Designing an antibody Fv against a Bacillota aldo/keto reductase

An arginine on a target helix is the most distinctive residue of this site, with both antibody chains gathered around it. The target is an oxidoreductase of the aldo/keto reductase family from Bacillota. Every structure and binding outcome described here is computed rather than measured.

Target sequence: MMKMVKLNNGVEMPILGFGVFQVTDLAVAQRAVLDAIKSGYRLIDTAQAYGNEEAVGRAIKQSGIDRKELFITTKLWLTDTGYDATKKAFQASLKRLQLDYIDLYLIHQPWGDVHGSWRAMEDLYREGKIRAIGFGSNRP

Starting design: VH: QVQLVQSGAEVKKPGASVKVSCKASGYTFTSFAIHWVRQAPGQGLEWMGYILPRFGQTKYNEKFKGKATMTSDTSASTAYMELSSLRSDDTAVYYCAREAGTSSDGLAYWGQGTTVTVSS VL: DIVMTQSPSTLSASVGDRVTITCKASQSVYDRLAWYQQKPGKAPKLLISDATRLQSGVPSRFSGSGSGTEFTLTISSLQPDDFATYFCQQYDDEPWTFGQGTKLEIK

Co-folded model of the target and the binder:
């Protein structure tokens, strides 16, 4: 049975996650994510800035696992802060991932128009596009 | 056309529970949160929280934690709010409401209100 | 909790008057402020969102202004249908909070 942690809003998140930082070759990233899912990982951690969201999306689809079984995290990069830019960047991430919602969406680094970004993320949360929002690590 | 229709008035004794329903139509029920707002007689408006029907997740104003329980039934396009351990100061009109749209957070669509009266 | 304070609590005015209702927030709510009209026995009606954005079907005599901590609802030429109670509401920080209301009475 997979161990879970409860976020501030009651959303349960697996404590065992697979991150794709530094996996820059898309074919390698896709294979690694697929293998992680087959090995029992249910949390996949990516970001806009990693450049591999498309590979993550392909692996999820290839896995055949029910979307509700997965916890997908991605992050907004500082180049796209502000209300309108955040909404556009989120939709682009959703498209690359081939998903219709994200479990956890993070502001990757707290620079630029963070207030605008946060308001966009709260709107997306209330629209059912994001299950949880927050601030991410400051690792590239 | 977006419409929220609430269940009828309730008269309850202290210590009882009441479950108010809010049936939604004219839009995709799972796409918007349903908020609950109360108004005691002759008083202003108090935001109680919301439920996000897509995921069943709730957010409560701390003041109403333990008093209110919000649920939904997506197959019936209906949100519910249950009030427990009723007291006379729970007497109020309870509204369900929905935000205007994706670019606006104002509560544009309101149910007609459900009067809950708690008296011995 | 962000406290929303409206002034005045009661306002008496004549048909044709320009009236102004003020809403002050205890901390900045940026532009995340709505105005509602409520008539006795009825649900509130959204007039304005995001401080200044007039809702569809709301007469153009209504306007909103302000940002940060101070906001204003203006009715440029008061009509008999405008007799009601008006509420401001912030949705910048949870819990969302309403002002105590302003009752607009026609002289």
């Amino acid at each position: 049975m997979m161990k879970m942690v409860k976020l501030n809003n009651g959303v349960e998140m697996p404590i065992l996650g697979f991150g794709v930082f530094q996996v820059t070759d898309l074919a390698v990233a896709q294979r690694a994510v697929l293998d992680a899912i087959k090995s029992g990982y249910r949390l996949i951690d990516t970001a806009q800035a990693y450049g591999n969201e498309e590979a993550v999306g392909r692996a999820i689809k290839q896995s055949g696992i029910d979307r509700k079984e997965l916890f997908i995290t991605t992050k907004l990069w500082l180049t796209d802060t502000g209300y309108d830019a955040t909404k556009k960047a989120f939709q682009a991430s959703l498209k690359r991932l081939q998903l219709d919602y994200i479990d956890l969406y993070l502001i990757h680094q707290p620079w630029g128009d963070v207030h605008g970004s946060w308001r966009a993320m709260e709107d997306l949360y209330r629209e059912g596009k994001i299950r949880a929002i927050g601030f991410g690590s400051n690792r590239p | 056309q977006v419409q929220l229709v609430q269940s009828g008035a309730e008269v309850k004794k202290p210590g009882a529970s009441v479950k108010v329903s809010c049936k939604a139509s004219g839009y995709t029920f799972t796409s918007f949160a349903i908020h609950w707002v109360r108004q005691a007689p002759g008083q202003g408006l108090e935001w109680m929280g919301y439920i996000l029907p897509r995921f069943g997740q709730t957010k409560y104003n701390e003041k109403f934690k333990g008093k209110a329980t919000m649920t939904s039934d997506t197959s019936a396009s209906t949100a519910y709010m249950e009030l427990s351990s009723l007291r006379s100061d729970d007497t109020a009109v309870y509204y369900c409401a929905r935000e205007a749209g994706t670019s606006s957070d104002g509560l544009a669509y309101w149910g007609q209100g459900t009067t809950v009266t708690v008296s011995s | 909790d962000i406290v929303m304070t409206q002034s005045p609590s009661t306002l008496s005015a004549s048909v044709g008057d320009r009236v102004t209702i003020t809403c002050k927030a205890s901390q900045s709510v940026y532009d995340r402020l709505a105005w509602y009209q409520q008539k006795p026995g009825k649900a509130p009606k959204l007039l304005i969102s995001d401080a200044t954005r007039l809702q569809s079907g709301v007469p153009s005599r209504f306007s909103g202004s302000g940002s940060g901590t101070e906001f204003t609802l203006t009715i440029s030429s008061l009509q008999p249908d405008d007799f009601a109670t008006y509420f401001c509401q912030q949705y910048d920080d949870e819990p969302w909070t309403f002002g105590q209301g302003t009752k607009l009475e026609i002289k």

Numbering runs sequentially along each chain and follows no antibody scheme. The arginine is target Arg126. In the starting design it forms salt bridges with heavy-chain Glu99 and Asp105, lies against heavy-chain Tyr50 and light-chain Trp96, and shares a backbone hydrogen bond with heavy-chain Ala33. CDR-H2 reaches the target loops around Tyr101 and Gly128, while the light chain meets the target's helical His115, Arg119 and Asp123. Each design below is made from the running best and compared with it.

1. Once heavy-chain D105K is introduced, the Fv becomes a tighter binder in the prediction. Asp105, in CDR-H3, pairs with target Arg126 but sits near the like charge of target Asp123. Lysine gives up that pairing, rests against Asp123 and forms a salt bridge with target Glu127. A positive charge seems to suit these acidic helix residues, despite target Lys87 nearby. The edit is carried forward.

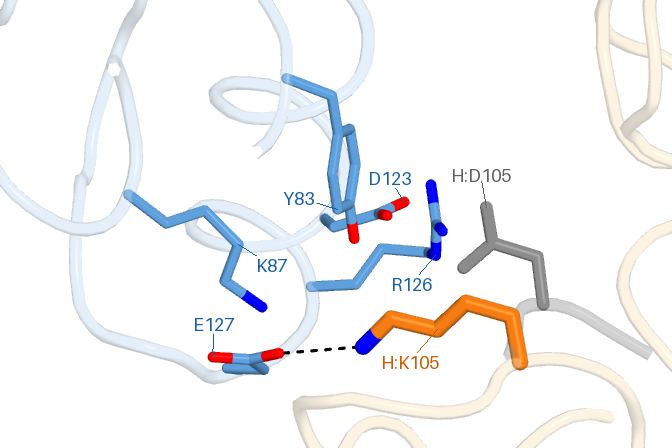
Heavy-chain D105K near target Lys87, Asp123, Arg126 and Glu127, with the old side chain gray, the new one orange and target residues blue. Dashes in these pictures mark polar contacts in a single prediction; the text counts only contacts that most of the models share.

2. Following light-chain D31S, the target is predicted to be bound about as well as by the running best. Neither aspartate nor serine makes a lasting target contact from this CDR-L1 position, so removing the charge probably has little to act on. Asp31 stays.

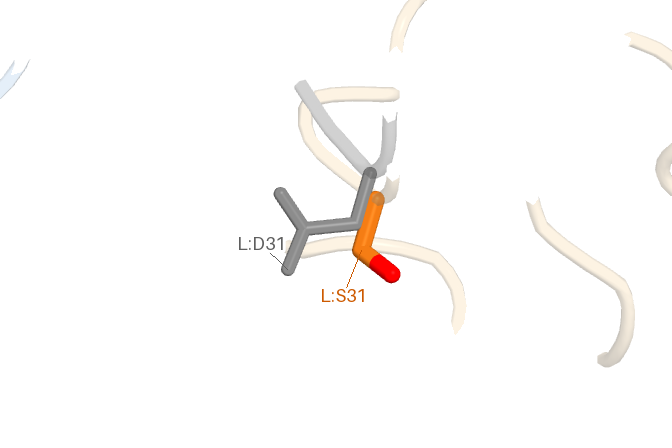
Light-chain D31S, with no target residue close enough to draw.

3. Introducing heavy-chain T58A into the binder raises its predicted affinity for the target. This CDR-H2 residue has no persistent contact with the target before or after, so the contacts do not explain the gain. An indirect effect on the loop's shape is one possibility. Ala58 joins Lys105 in the running best.

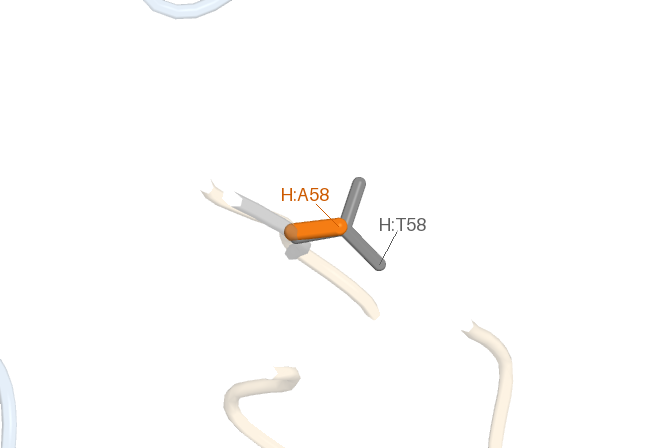
Heavy-chain T58A, with no target residue within drawing range.

4. Introducing light-chain D31T is expected to leave binding essentially intact. In the running best, Asp31 just grazes target Arg119, and threonine holds no contact at all. Opposite charges that meet so loosely appear to contribute little. The edit is not kept.

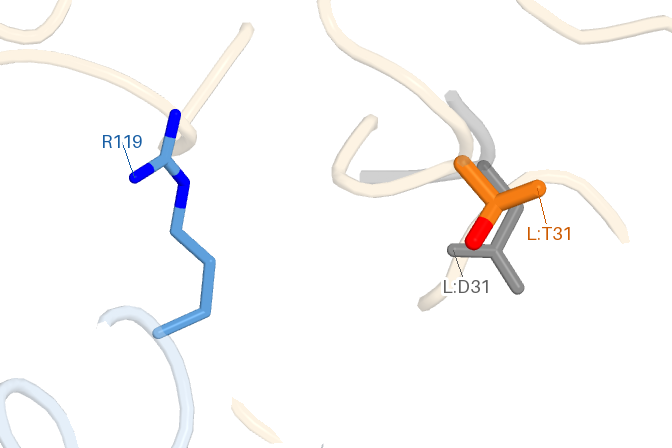
Light-chain D31T beside target Arg119.

5. The binder is altered by heavy-chain F55I, and its modelled grip on the target is greatly loosened. Phe55, in CDR-H2, lies against Tyr101, Gly128 and Arg131 in the target's loops. With isoleucine the complex cannot be placed reliably, so its new contacts are unknown. Isoleucine is also hydrophobic, which suggests that the broad, flat shape of the ring matters here. Phe55 stays.

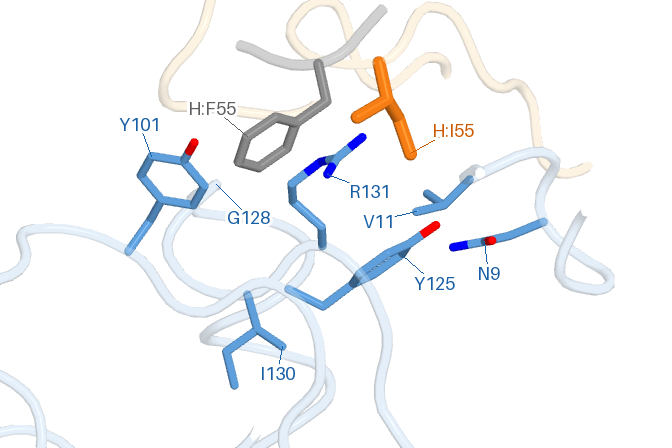
Heavy-chain F55I among target residues including Tyr101, Tyr125, Gly128 and Arg131.

6. Once light-chain R32Q is introduced, the Fv is predicted to be a far weaker binder. Arg32, in CDR-L1, forms a salt bridge with target Asp123 while lying close to the like charges of target Arg119 and Arg126. Glutamine still touches Arg119 but loses the bridge. Heavy-chain Lys105 also switches from target Glu127 to Asp123, near both target arginines. The original charge pairing is apparently worth more than relief from repulsion, and Arg32 is retained.

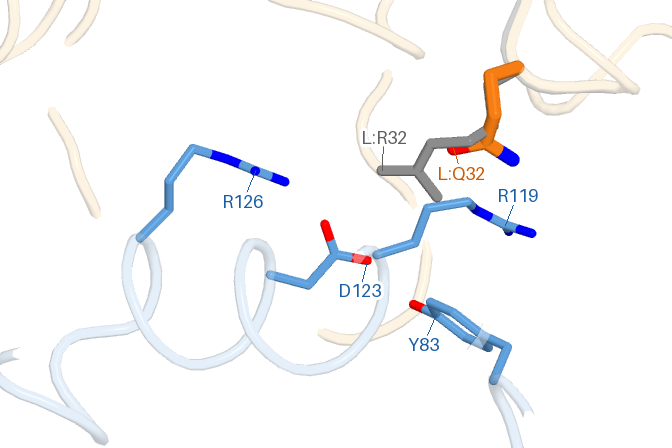
Light-chain R32Q with target Tyr83, Arg119, Asp123 and Arg126.

7. Following light-chain Y30N, computed binding is about the same as for the running best. Tyr30, in CDR-L1, leans on target His115 and Arg119, whereas the smaller asparagine only brushes Arg119. Elsewhere, heavy-chain Arg54 loses its salt bridge with target Asp100 and its packing against target Gly128, and heavy-chain Phe55 picks up target Ile130. These changes may be minor or may offset one another. Tyr30 stays.

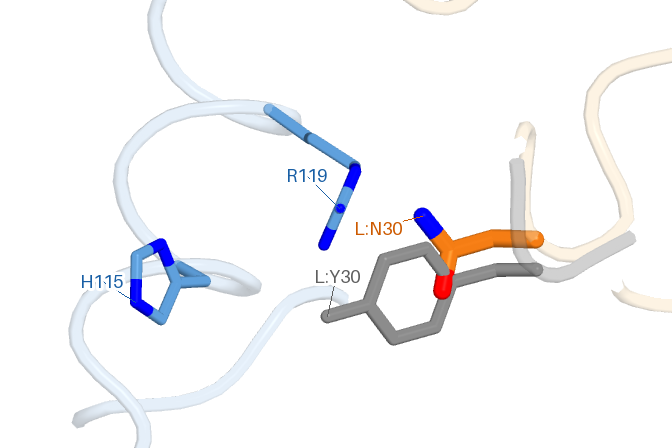
Light-chain Y30N beside target His115 and Arg119.

8. Introducing heavy-chain S31G into the binder keeps its predicted affinity about level. Serine at this CDR-H1 position makes only glancing contact with target Arg126 and Glu127, and glycine does the same. The hydroxyl therefore seems to do little for the interface. The running best is unchanged.

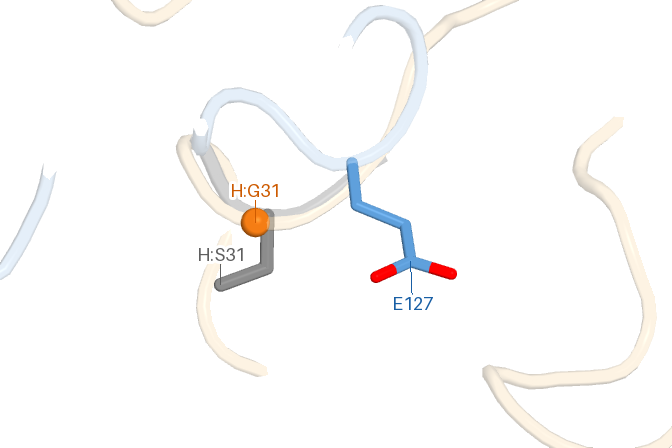
Heavy-chain S31G beside target Glu127.

9. Introducing heavy-chain F55L is predicted to lower binding sharply. No dependable arrangement of the complex emerges, leaving nothing to compare with the ring's contacts to target Tyr101, Gly128 and Arg131. Leucine branches farther from the backbone than isoleucine yet also fares badly, which points to the missing ring as the shared problem. The edit is dropped.

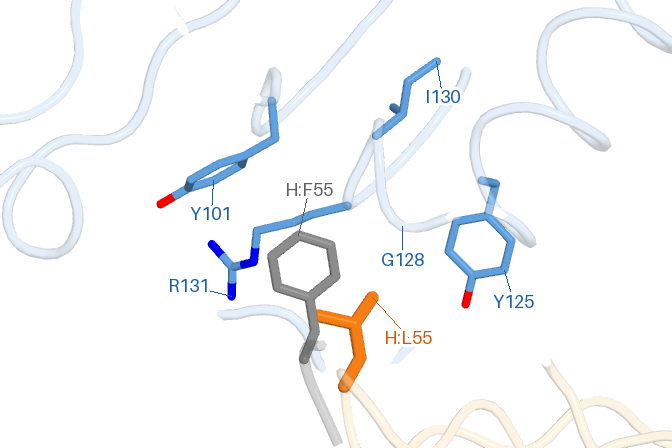
Heavy-chain F55L with target Tyr101, Tyr125, Gly128, Ile130 and Arg131.

10. The binder is altered by heavy-chain A33R, and its computed grip becomes much looser. Ala33, in CDR-H1, sits against target Arg126, and their backbones share a hydrogen bond. The variant yields no trustworthy bound structure. Such a close approach plausibly leaves no room for a long side chain, particularly one with the same charge as Arg126. Ala33 stays.

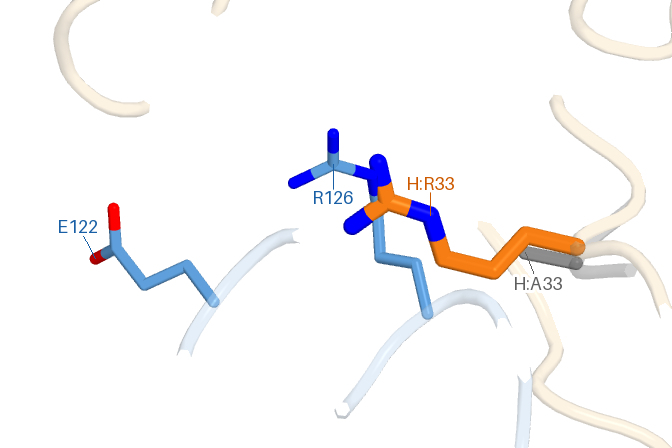
Heavy-chain A33R laid onto the earlier design's pose, with target Glu122 and Arg126.

11. Once heavy-chain S31H is introduced, the Fv is predicted to bind neither more tightly nor more weakly. Histidine skims target Arg126 and Glu127 as serine does, and just reaches target Gly128. Heavy-chain Arg54 is also no longer close to target Lys129, with no evident benefit. Since both glycine and histidine are tolerated, position 31 looks like a permissive edge of the interface. Ser31 stays.

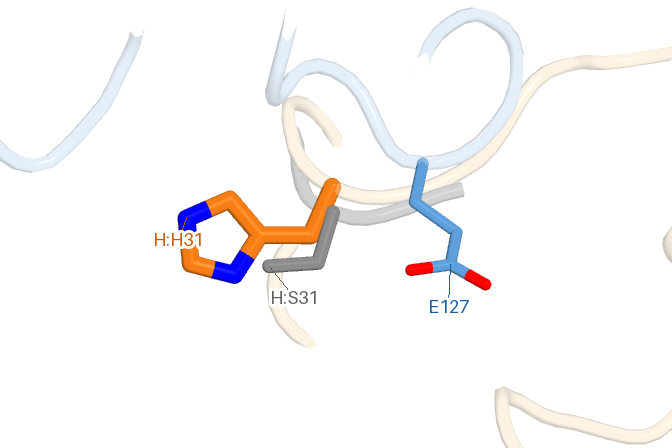
Heavy-chain S31H beside target Glu127.

12. Following heavy-chain R54N, the target is expected to be bound worse than by the running best. Arg54, in CDR-H2, forms a salt bridge with target Asp100, lies along target Tyr101 and Gly128, and hydrogen-bonds to the Gly128 backbone. Asparagine keeps only the hydrogen bond, while heavy-chain Phe55 gains contact with target Ile130. Design 7 loses the same salt bridge without a clear penalty, so the cost may lie in the Tyr101 contact or in the combined losses. Arg54 is retained.

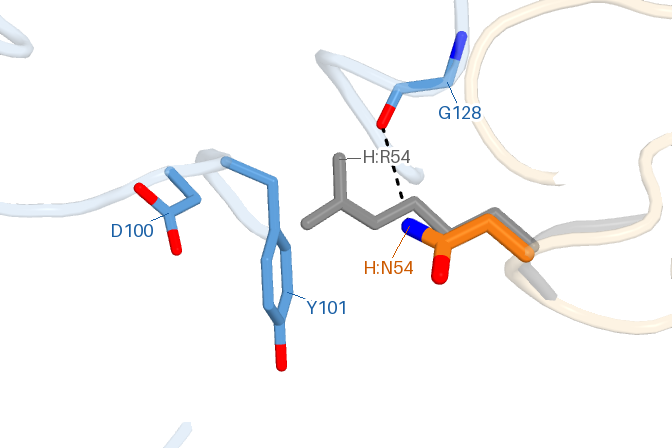
Heavy-chain R54N with target Asp100, Tyr101 and Gly128.

13. Introducing heavy-chain L52V into the binder raises its computed affinity. In the running best, Leu52 of CDR-H2 touches target Tyr125 and Arg126. Valine touches only Tyr125, but heavy-chain Gln57 now settles against that tyrosine too. The shorter side chain may let the loop fit the target helix more snugly. Val52 is carried forward with Ala58 and Lys105.

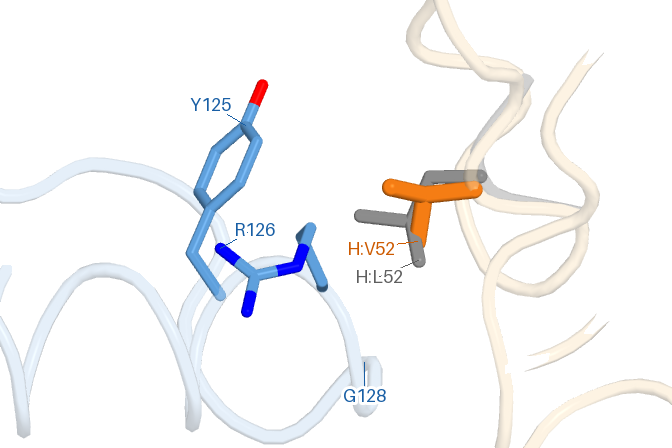
Heavy-chain L52V with target Tyr125, Arg126 and Gly128.

14. Introducing heavy-chain E99Y lowers predicted binding to the target. Glu99, in CDR-H3, forms a salt bridge with target Arg126, whereas the bulky, neutral tyrosine makes only faint contact with that arginine and target Asp123. Light-chain Glu94 pairs with Arg126 instead, but apparently cannot make up the loss. Glu99 stays.

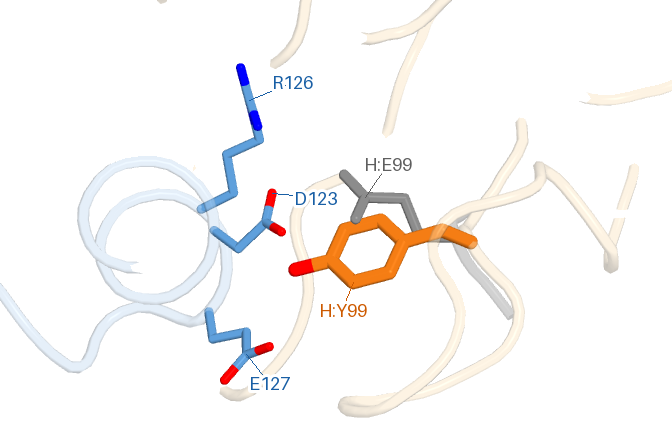
Heavy-chain E99Y with target Asp123, Arg126 and Glu127.

15. The binder is altered by heavy-chain F55D, and its predicted grip is thereby loosened. Aspartate trades the ring's packing against target Tyr101, Gly128 and Arg131 for a salt bridge with Arg131. Neighbouring heavy-chain Arg54 also loses its bridge to target Asp100. A new charge pair seems poor compensation for the surface that the ring covers. The edit is not kept.

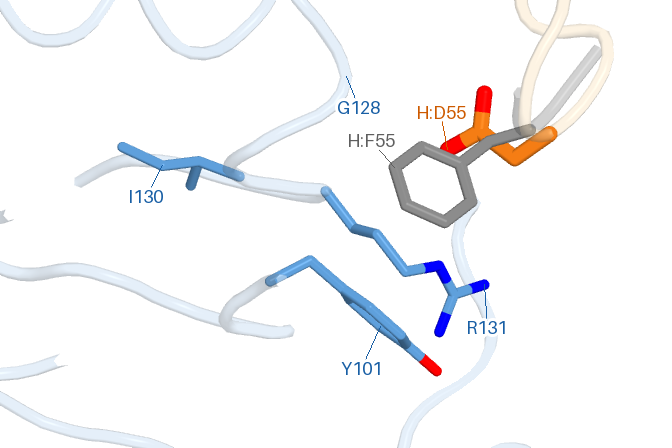
Heavy-chain F55D with target Tyr101, Gly128, Ile130 and Arg131.

16. Once light-chain D93E is introduced, the Fv is neither a tighter nor a weaker binder in the prediction. Asp93, in CDR-L3, forms a salt bridge with target Arg119. The longer glutamate keeps the charge but finds no stable contact, so this particular bridge appears dispensable. Asp93 stays.

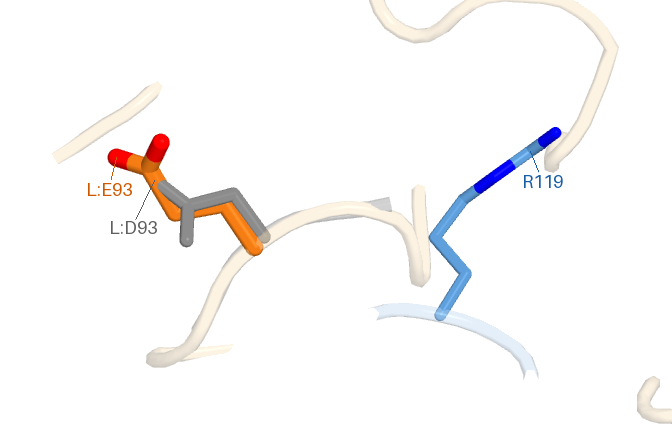
Light-chain D93E beside target Arg119.

17. Following heavy-chain F55L, now made alongside Val52, the target is predicted to be bound worse than by the running best. This time the contacts can be read: leucine reaches target Tyr125, Gly128 and Arg131 but misses Tyr101. Heavy-chain Arg54 loses its hold on target Asp100 and Tyr101, and heavy-chain Gln57 loses its hydrogen bond to the backbone of target Arg131. The ring probably helps position its neighbours as well as making its own contacts. Phe55 stays.

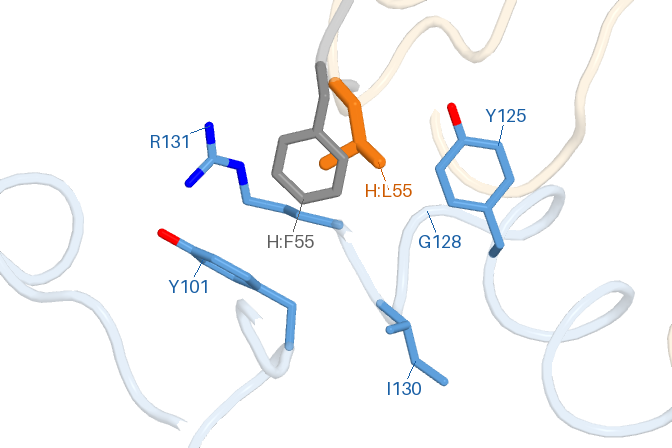
Heavy-chain F55L shown with target Tyr101, Tyr125, Gly128, Ile130 and Arg131.

The best design overall is design 13, which carries heavy-chain L52V, T58A and D105K. It is predicted to bind far better than the starting design, and its interface is modelled with confidence.

Final design: VH: QVQLVQSGAEVKKPGASVKVSCKASGYTFTSFAIHWVRQAPGQGLEWMGYIVPRFGQAKYNEKFKGKATMTSDTSASTAYMELSSLRSDDTAVYYCAREAGTSSKGLAYWGQGTTVTVSS VL: DIVMTQSPSTLSASVGDRVTITCKASQSVYDRLAWYQQKPGKAPKLLISDATRLQSGVPSRFSGSGSGTEFTLTISSLQPDDFATYFCQQYDDEPWTFGQGTKLEIK

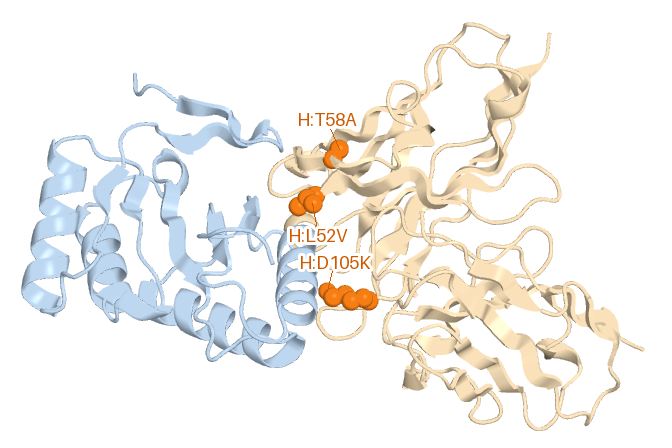
The whole final complex, with the target pale blue, the binder pale orange and the side chains that differ from the start as orange spheres.

Along the target's helical face, the predictions favor charges matched to specific partners: heavy-chain Glu99 for target Arg126, heavy-chain Lys105 for target Glu127, and light-chain Arg32 for target Asp123. They also favor a small heavy-chain Ala33 at the backbone of Arg126, with heavy-chain Tyr50 and light-chain Trp96 packed around that arginine.

At the target's loops, they favor the aromatic ring of heavy-chain Phe55 and the long side chain of heavy-chain Arg54, both against target Tyr101 and Gly128. A compact valine at heavy-chain position 52 suits target Tyr125, and alanine is preferred at heavy-chain position 58 for reasons the contacts leave open.

The edits to avoid are those that replace the ring with an aliphatic or acidic side chain, shorten heavy-chain Arg54, put arginine at heavy-chain position 33, or neutralize heavy-chain Glu99 or light-chain Arg32. Heavy-chain position 31 and light-chain positions 30, 31 and 93 accept the edits tried with little change in predicted binding.